The binder covers a largely helical face of a DUF721 domain-containing protein from the FCB group of bacteria, where aliphatic side chains lie beside a stretch of histidine and glutamine. The starting design is a 64-residue minibinder that meets this face mainly with its second and third helices. All structures and outcomes here are computed, and none is measured.

Target sequence: MSLTSREDDARRSRHIVTLGEGISRCLRGLGIEDKHREQHALLAFQSVVGELVGQAVAENVEAKEIRKGELVVMVRQDALRHRLLFERDRIQNCLNEAAGGNVVRSIRFWR

Starting binder: SARREMIRLLRRLERRLRRRGDRGNANLVSHLAKEFASEGGRVMSPDEIAEYAEELRIIAEILQ

Predicted structure:
Amino acid sequence: MSLTSREDDARRSRHIVTLGEGISRCLRGLGIEDKHREQHALLAFQSVVGELVGQAVAENVEAKEIRKGELVVMVRQDALRHRLLFERDRIQNCLNEAAGGNVVRSIRFWR
Amino acid sequence: SARREMIRLLRRLERRLRRRGDRGNANLVSHLAKEFASEGGRVMSPDEIAEYAEELRIIAEILQ
Repeated sequence: MSLTSREDDARRSRHIVTLGEGISRCLRGLGIEDKHREQHALLAFQSVVGELVGQAVAENVEAKEIRKGELVVMVRQDALRHRLLFERDRIQNCLNEAAGGNVVRSIRFWR
Repeated sequence: SARREMIRLLRRLERRLRRRGDRGNANLVSHLAKEFASEGGRVMSPDEIAEYAEELRIIAEILQ
């Protein structure tokens, strides 16, 4: 079935929204752009720690949440906590790169 | 398939938005699901579909 030139123009106008643009509109409309970036940072945490500190360390550390720019990290072993503190700035930078924004401004360690 | 999984994710997101009373975003997502089922899913590679599916899972997680 062929479309008229007028119908083609109207159809193209209504169908210009790609899946990516639709997702972007949804994020903006929900006001969750920052929360979305935070989730990307949380999801990247294990691979970032594995790369910078080692996979064995990464398996003993867990990112719990980000609240007002503070990343809460669970780590029981004092030695691992010290290693993470040494790498704190590098971890923070890599997480923010993965998130596409400055969503991690500090890191707090919890037992 | 990747295509079916995307449609399931979009419909799940639509339902969550309607339960929250967000009819505008629910209608947008419903439109995206229809367009994907008719045209978008056929022209996207599985890698592109997987990438957007991840974004939708993140949005759904936030809305929980």

Substitutions are always in the binder, and each variant is compared with the current lead, initially the starting design.

## Variant 1: position 52

Tyr52→Thr is disfavored by the calculation. From helix 3, tyrosine covers target Leu19, Gly20 and Ile23, whereas the short, β-branched threonine reaches only Leu19.

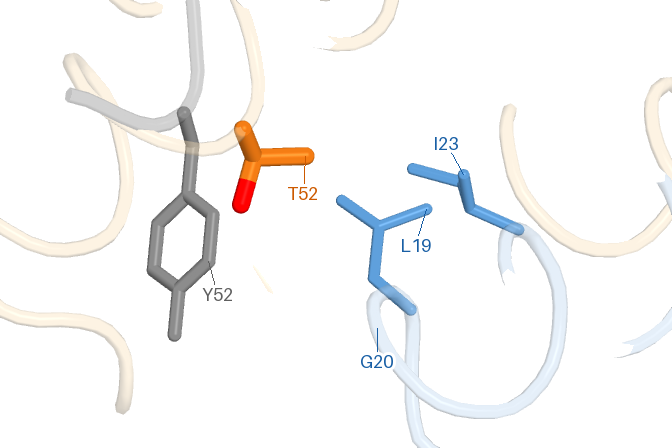
Tyr52→Thr beside target Leu19, Gly20 and Ile23, with the old side chain gray, the new one orange and target residues blue. Here and below, any dashes link polar atoms that lie close in one sampled model; the text goes by what most predictions agree on, which may be fewer bonds.

## Variant 2: position 29

With Val29→Ala, computed binding goes down sharply, and no reliable complex emerges. Valine, in helix 2, only grazes target Cys26, too little to explain the loss. It may support the binder's own core.

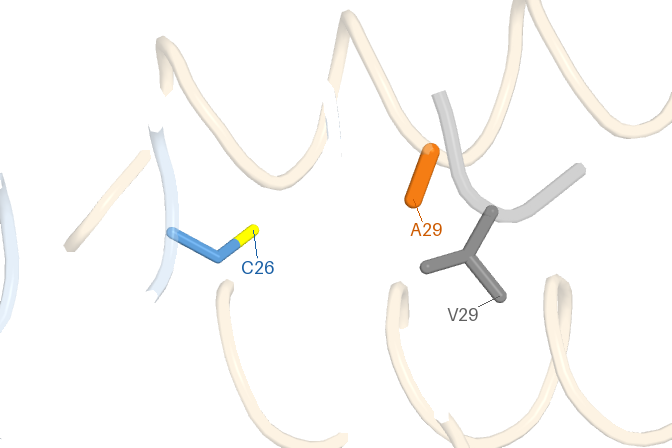
Val29→Ala near target Cys26.

## Variant 3: position 54

Glu54→Phe is predicted to be beneficial and becomes the current lead. The helix 3 glutamate just brushes target Leu43, while phenylalanine lies against both His40 and Leu43. A ring plausibly suits these partners better than a carboxylate, outweighing the lost salt bridge from binder Glu39 to target Arg11.

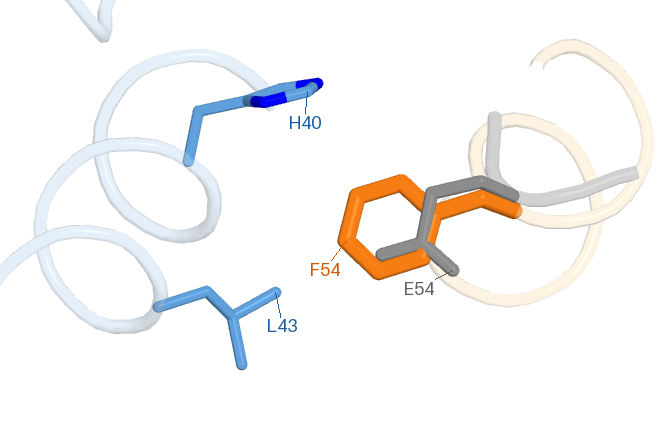
Glu54→Phe with target His40 and Leu43.

## Variant 4: positions 6, 25 and 32

Met6→Phe/Asn25→Thr/Leu32→Phe is expected to reduce affinity greatly. Position 6, in helix 1, stays on target Leu19. In helix 2, Thr25 settles on target Cys26, replacing asparagine's light touches across Arg25, Cys26, Gly29 and Leu30. Phe32 meets target Thr18 and Leu19, where leucine met Leu19 and Gly22. The rings may crowd the interface, but no substitution can be singled out.

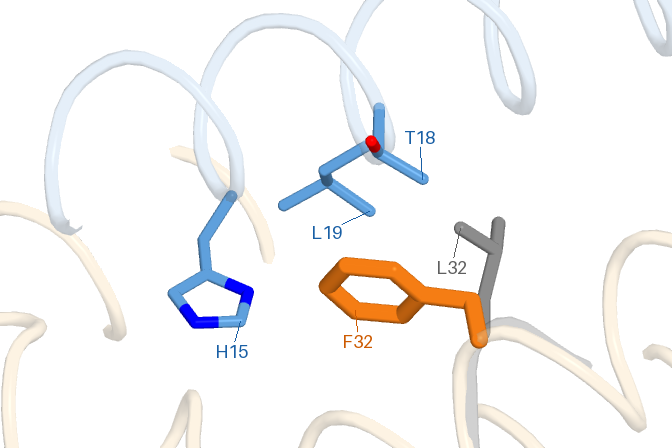
Leu32→Phe with target His15, Thr18 and Leu19, the old binder overlaid on the new pose.

## Variant 5: position 62

Ile62→Asn is strongly disfavored by the calculation. Isoleucine, near the end of helix 3, nestles against target Ile32, Lys35 and His36; with asparagine, the binder's placement becomes uncertain. A polar amide is probably a poor cover for this surface.

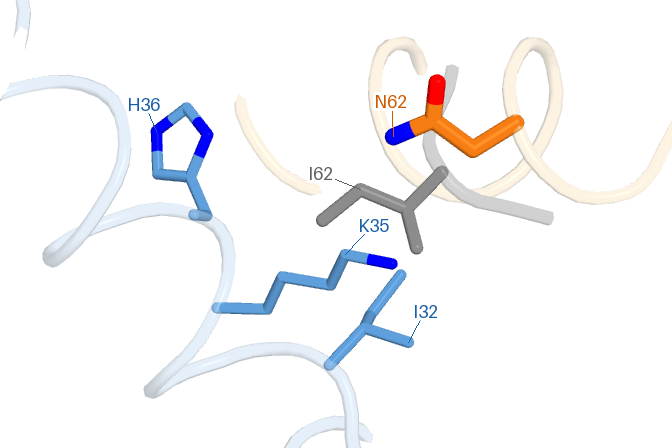
Ile62→Asn with target Ile32, Lys35 and His36.

## Variant 6: position 52

Computed binding goes up with Tyr52→Gly, which joins Phe54 in the current lead. Glycine keeps only faint contact with target Leu19 and Ile23. Elsewhere, binder Asn25 gains packing with target Gly29 and Leu30 and a hydrogen bond to the Gly29 backbone. Binder Leu17 and Leu63 lose their packing with target Leu30, and Leu56 loosens from target Ile23. Removing the side chain may let the binder reseat in a way threonine does not.

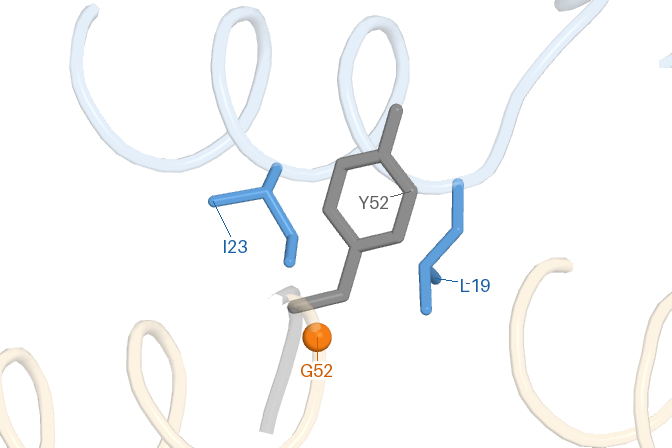
Tyr52→Gly with target Leu19 and Ile23, the old binder overlaid on the new pose.

## Variant 7: position 55

Glu55→Gln is predicted to be neutral and is not kept. In helix 3, glutamate rests on target Ile23 and hydrogen-bonds to His36 and His40. Glutamine keeps Ile23, lies against His36 and forms a backbone hydrogen bond with it. Binder Leu56 and Glu61 gain contacts while His31 and Leu32 lose some. The charge appears dispensable.

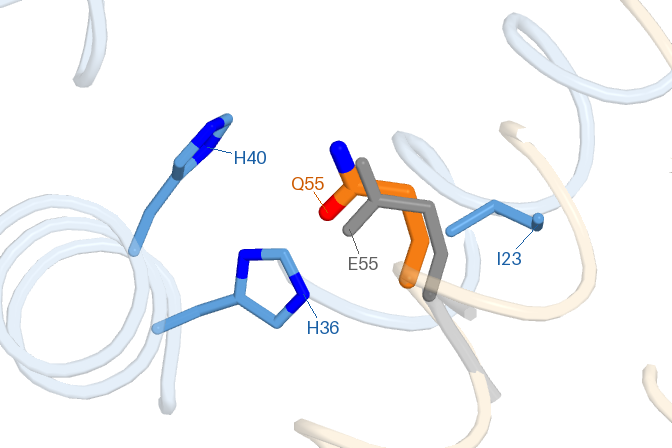
Glu55→Gln with target Ile23, His36 and His40.

## Variant 8: position 31

His31→Tyr leaves computed binding about level, so the current lead stands. Both rings, projecting from helix 2, contact target Ser13. Tyrosine also reaches target Ile16, to no evident benefit.

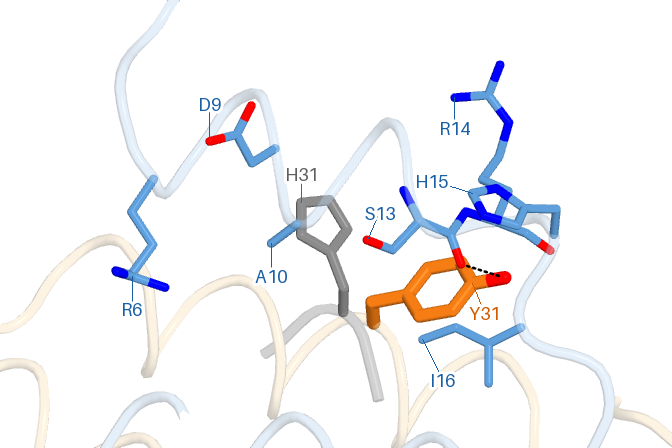
His31→Tyr amid nearby target residues, including Ser13 and Ile16.

## Variant 9: position 36

Phe36→Leu is predicted to be deleterious. The helix 2 phenylalanine covers target Thr18 and Leu19, but leucine finds no lasting partner, suggesting that the ring's reach matters. Helix 1 gains contacts with target Cys26 and Leu30, while binder Asn25 loses its hold on Gly29 and Leu30.

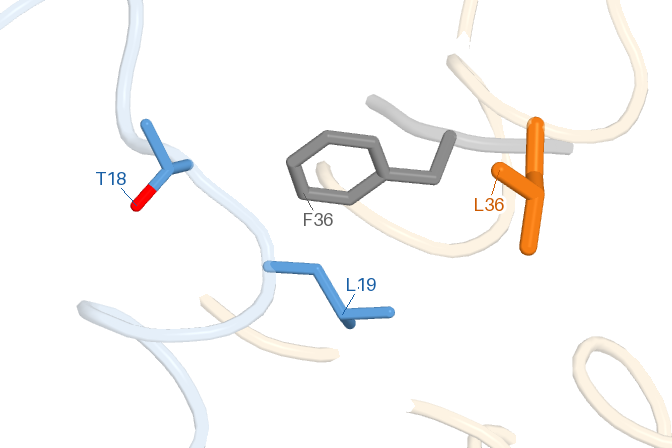
Phe36→Leu with target Thr18 and Leu19.

## Variant 10: position 52

Gly52→Val sends computed binding far down. Valine only skims target Ile23, and the pose shifts. Binder Met6 leaves target Leu19 and Asn25 leaves target Gly29, while new contacts include a salt bridge from binder Glu48 to target Arg12. Since threonine also fares poorly, β-branching may be the problem here.

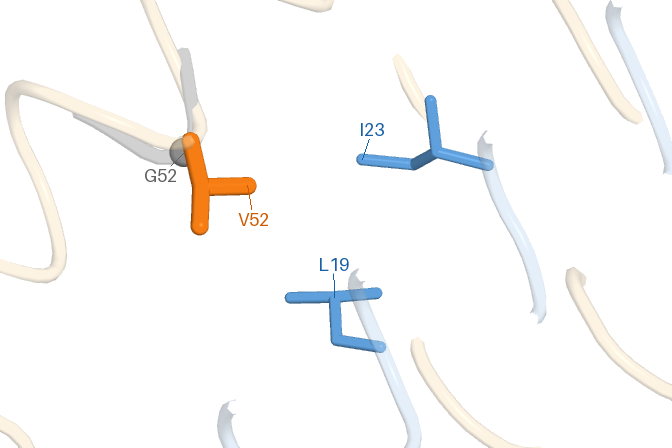
Gly52→Val with target Leu19 and Ile23, the old binder overlaid on the new pose.

## Variant 11: position 48

The calculation disfavors Glu48→Asp. Glutamate, early in helix 3, grazes target Leu19, and the shorter aspartate makes no persistent contact. Binder Asn25 loses target Gly29 and His31 loses target Ser13, although Leu63 regains target Leu30. The effect may be indirect.

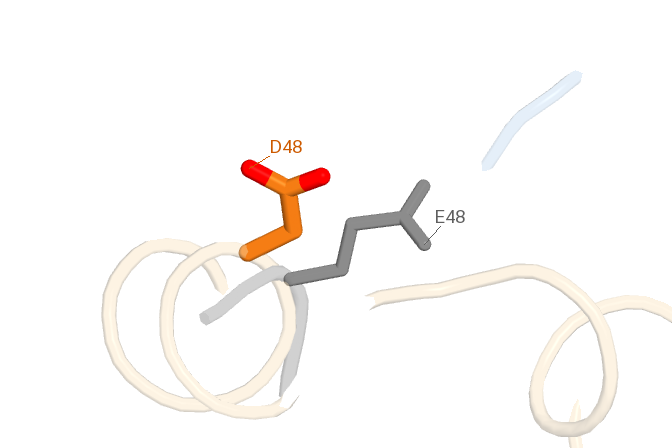
Glu48→Asp, with no target residue near enough to draw.

## Variant 12: position 56

Leu56→Asp is expected to weaken affinity severely, and the model gives no dependable docking. This helix 3 leucine touches target Ile23 only lightly, but a carboxylate beside that nonpolar surface, or within the binder's core, is probably costly.

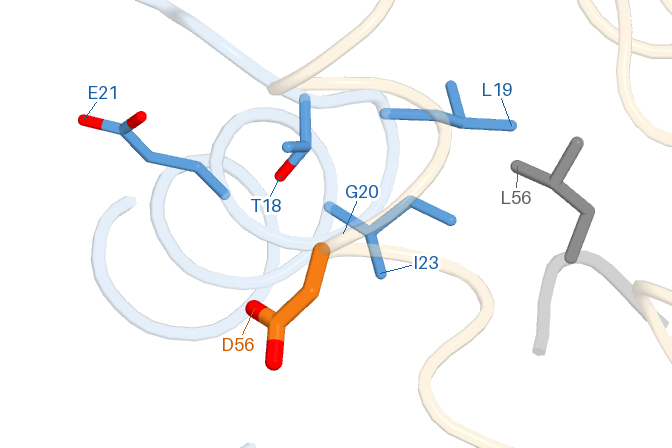
Leu56→Asp near target Leu19, Gly20 and Ile23, the variant overlaid on the earlier pose.

## Variant 13: positions 36, 55 and 56

For Phe36→His/Glu55→Leu/Leu56→Val, computed binding drops steeply, with no trustworthy pose. The changes disturb the cover over target Thr18 and Leu19, the hydrogen bonds to His36 and His40, and the packing at Ile23. Their shares cannot be separated here.

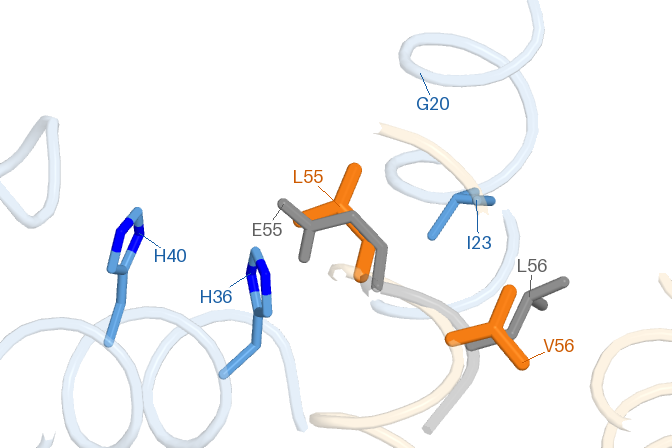
Glu55→Leu/Leu56→Val with target Gly20, Ile23, His36 and His40.

## Variant 14: position 62

Ile62→Asp is predicted to be highly deleterious. Isoleucine's contacts with target Ile32, Lys35, His36 and Gln39 give way to an unresolved arrangement. Aspartate fails like asparagine despite the nearby lysine, pointing to a need for nonpolar bulk.

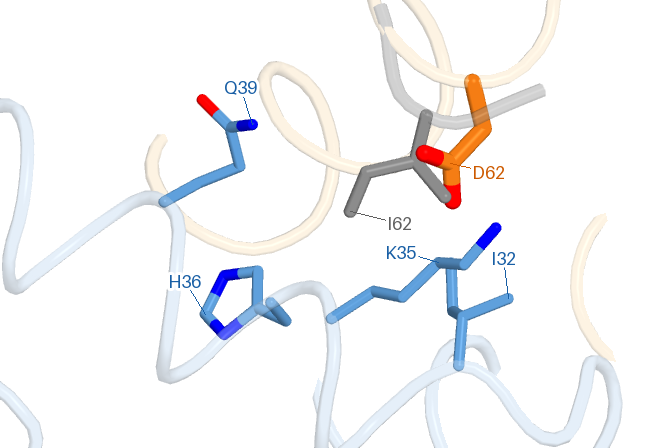
Ile62→Asp with target Ile32, Lys35, His36 and Gln39, the variant overlaid on the earlier pose.

## Variant 15: positions 31, 48 and 54

His31→Ala/Glu48→Ala/Phe54→Leu is expected to reduce affinity. The alanines give up target Ser13 and Leu19, and Leu54 loses target His40 and just reaches Leu43. Binder Phe36 also leaves target Thr18, and Arg42 loses its hydrogen bonds to the backbone of target Ile16 and Val17. Any of the substitutions could contribute.

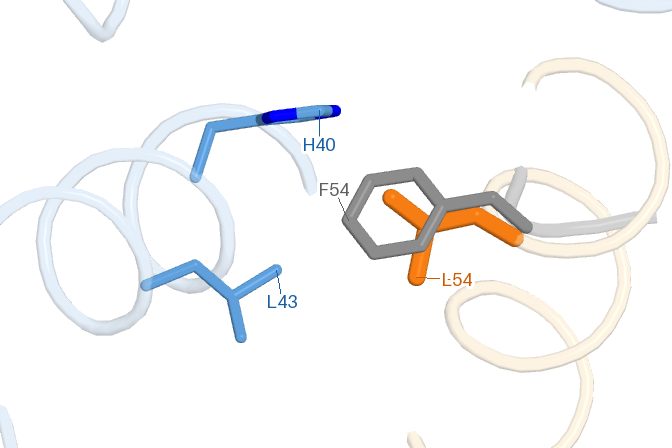
Phe54→Leu with target His40 and Leu43.

## Variant 16: position 55

Glu55→Leu alone is heavily disfavored by the calculation, yielding no credible complex. Leucine could suit target Ile23, but its side chain cannot hydrogen-bond to His36 or His40. Given that glutamine is tolerated, this position seems to need a polar tip.

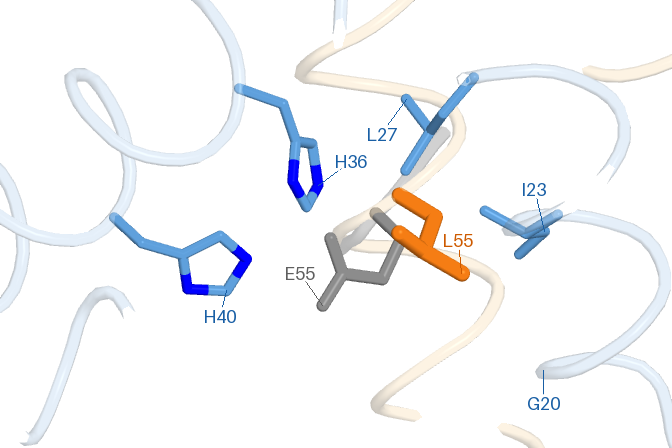
Glu55→Leu with target Ile23, His36, His40 and neighbors, the variant overlaid on the earlier pose.

## Variant 17: position 48

Computed binding goes down with Glu48→Lys. Lysine loses the light touch on target Leu19. Binder Asn25 loses its hydrogen bond to target Gly29, His31 and Leu32 leave target Ser13 and Ile16, and Leu63 regains target Leu30. Aspartate is also disfavored, so charge alone is no explanation.

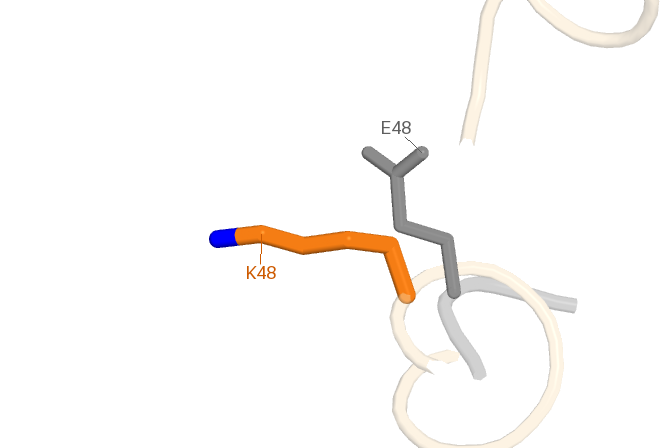
Glu48→Lys, with no target residue near enough to draw.

## Variant 18: positions 32, 44 and 58

Leu32→Val/Met44→Gln/Ile58→Ala is expected to cut affinity drastically, leaving the binding mode undefined. In the current lead, Leu32 contacts target Ile16 and Gly22, the loop residue Met44 contacts target Leu19, and Ile58 in helix 3 spans target His36, Gln39, His40 and Leu43. Their combined loss of hydrophobic surface is a likely cause.

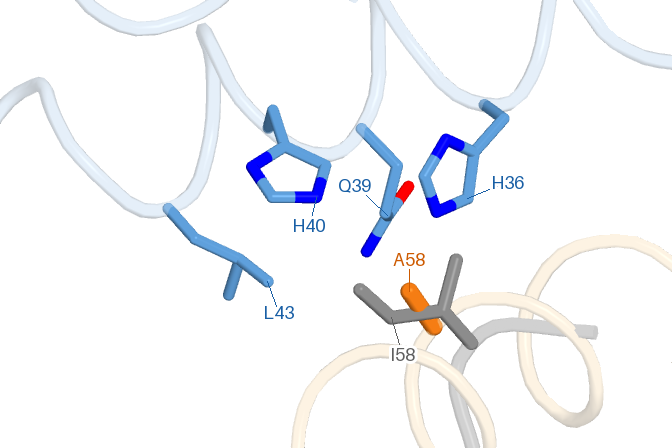
Ile58→Ala with target His36, Gln39, His40 and Leu43.

## Variant 19: positions 47, 55 and 61

Asp47→Arg/Glu55→Gln/Glu61→Met, all in helix 3, is favored by the calculation and becomes the current lead. Position 47 has no stable target contact before or after. Gln55 again trades glutamate's histidine bonds for packing and a backbone hydrogen bond with target His36. Met61 brushes target Gln39 and Leu43, where glutamate had no regular partner. Binder Leu56 closes on target Ile23, and His31 leaves target Ser13. Gln55 alone is neutral, so the gain presumably involves the other substitutions, perhaps through added nonpolar contact or reduced negative charge.

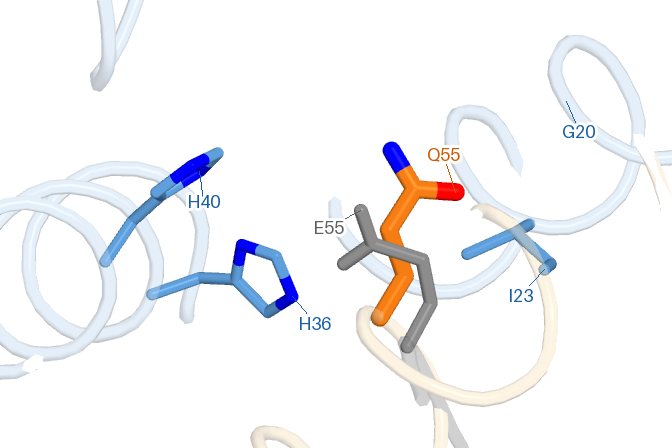
Glu55→Gln with target Gly20, Ile23, His36 and His40.

## The resulting design

Variant 19 is the best overall and carries Asp47→Arg/Tyr52→Gly/Glu54→Phe/Glu55→Gln/Glu61→Met. Its predicted binding is far better than that of the starting design, and its interface is modelled with confidence.

Final binder: SARREMIRLLRRLERRLRRRGDRGNANLVSHLAKEFASEGGRVMSPREIAEGAFQLRIIAMILQ

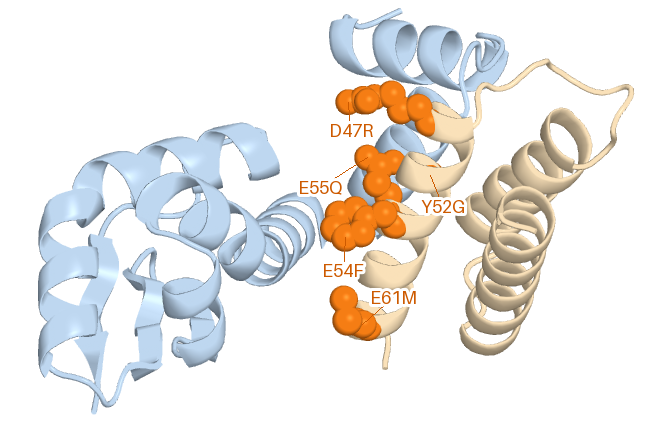
The final complex, with the target pale blue, the binder pale orange and side chains that differ from the start as orange spheres.

## What this target wants

The predictions favor a mostly hydrophobic helix 3. Phe54 provides a ring against target His40 and Leu43, while Leu56, Ile58, Ile59 and Ile62 cover the target surface from Ile23 and Leu27 through Ile32 and His36 to Leu43. Position 55 is the exception, where long, polar glutamate or glutamine suits target His36. At position 52, glycine does best of the residues tried.

Around target Leu19, the modelled interface rests on binder Met6, Met44 and the ring of Phe36. Binder Leu32 and Arg42 hold the target loop at Ile16, the arginine through hydrogen bonds to its backbone. Binder Leu28 covers target Arg25 and Cys26, and Asn25 meets target Gly29 and Leu30.

The calculations argue against asparagine or aspartate at 62, aspartate at 56, leucine at 36 or 55, and β-branched residues at 52. They also favor keeping Val29 and Glu48, although neither makes much direct contact with the target.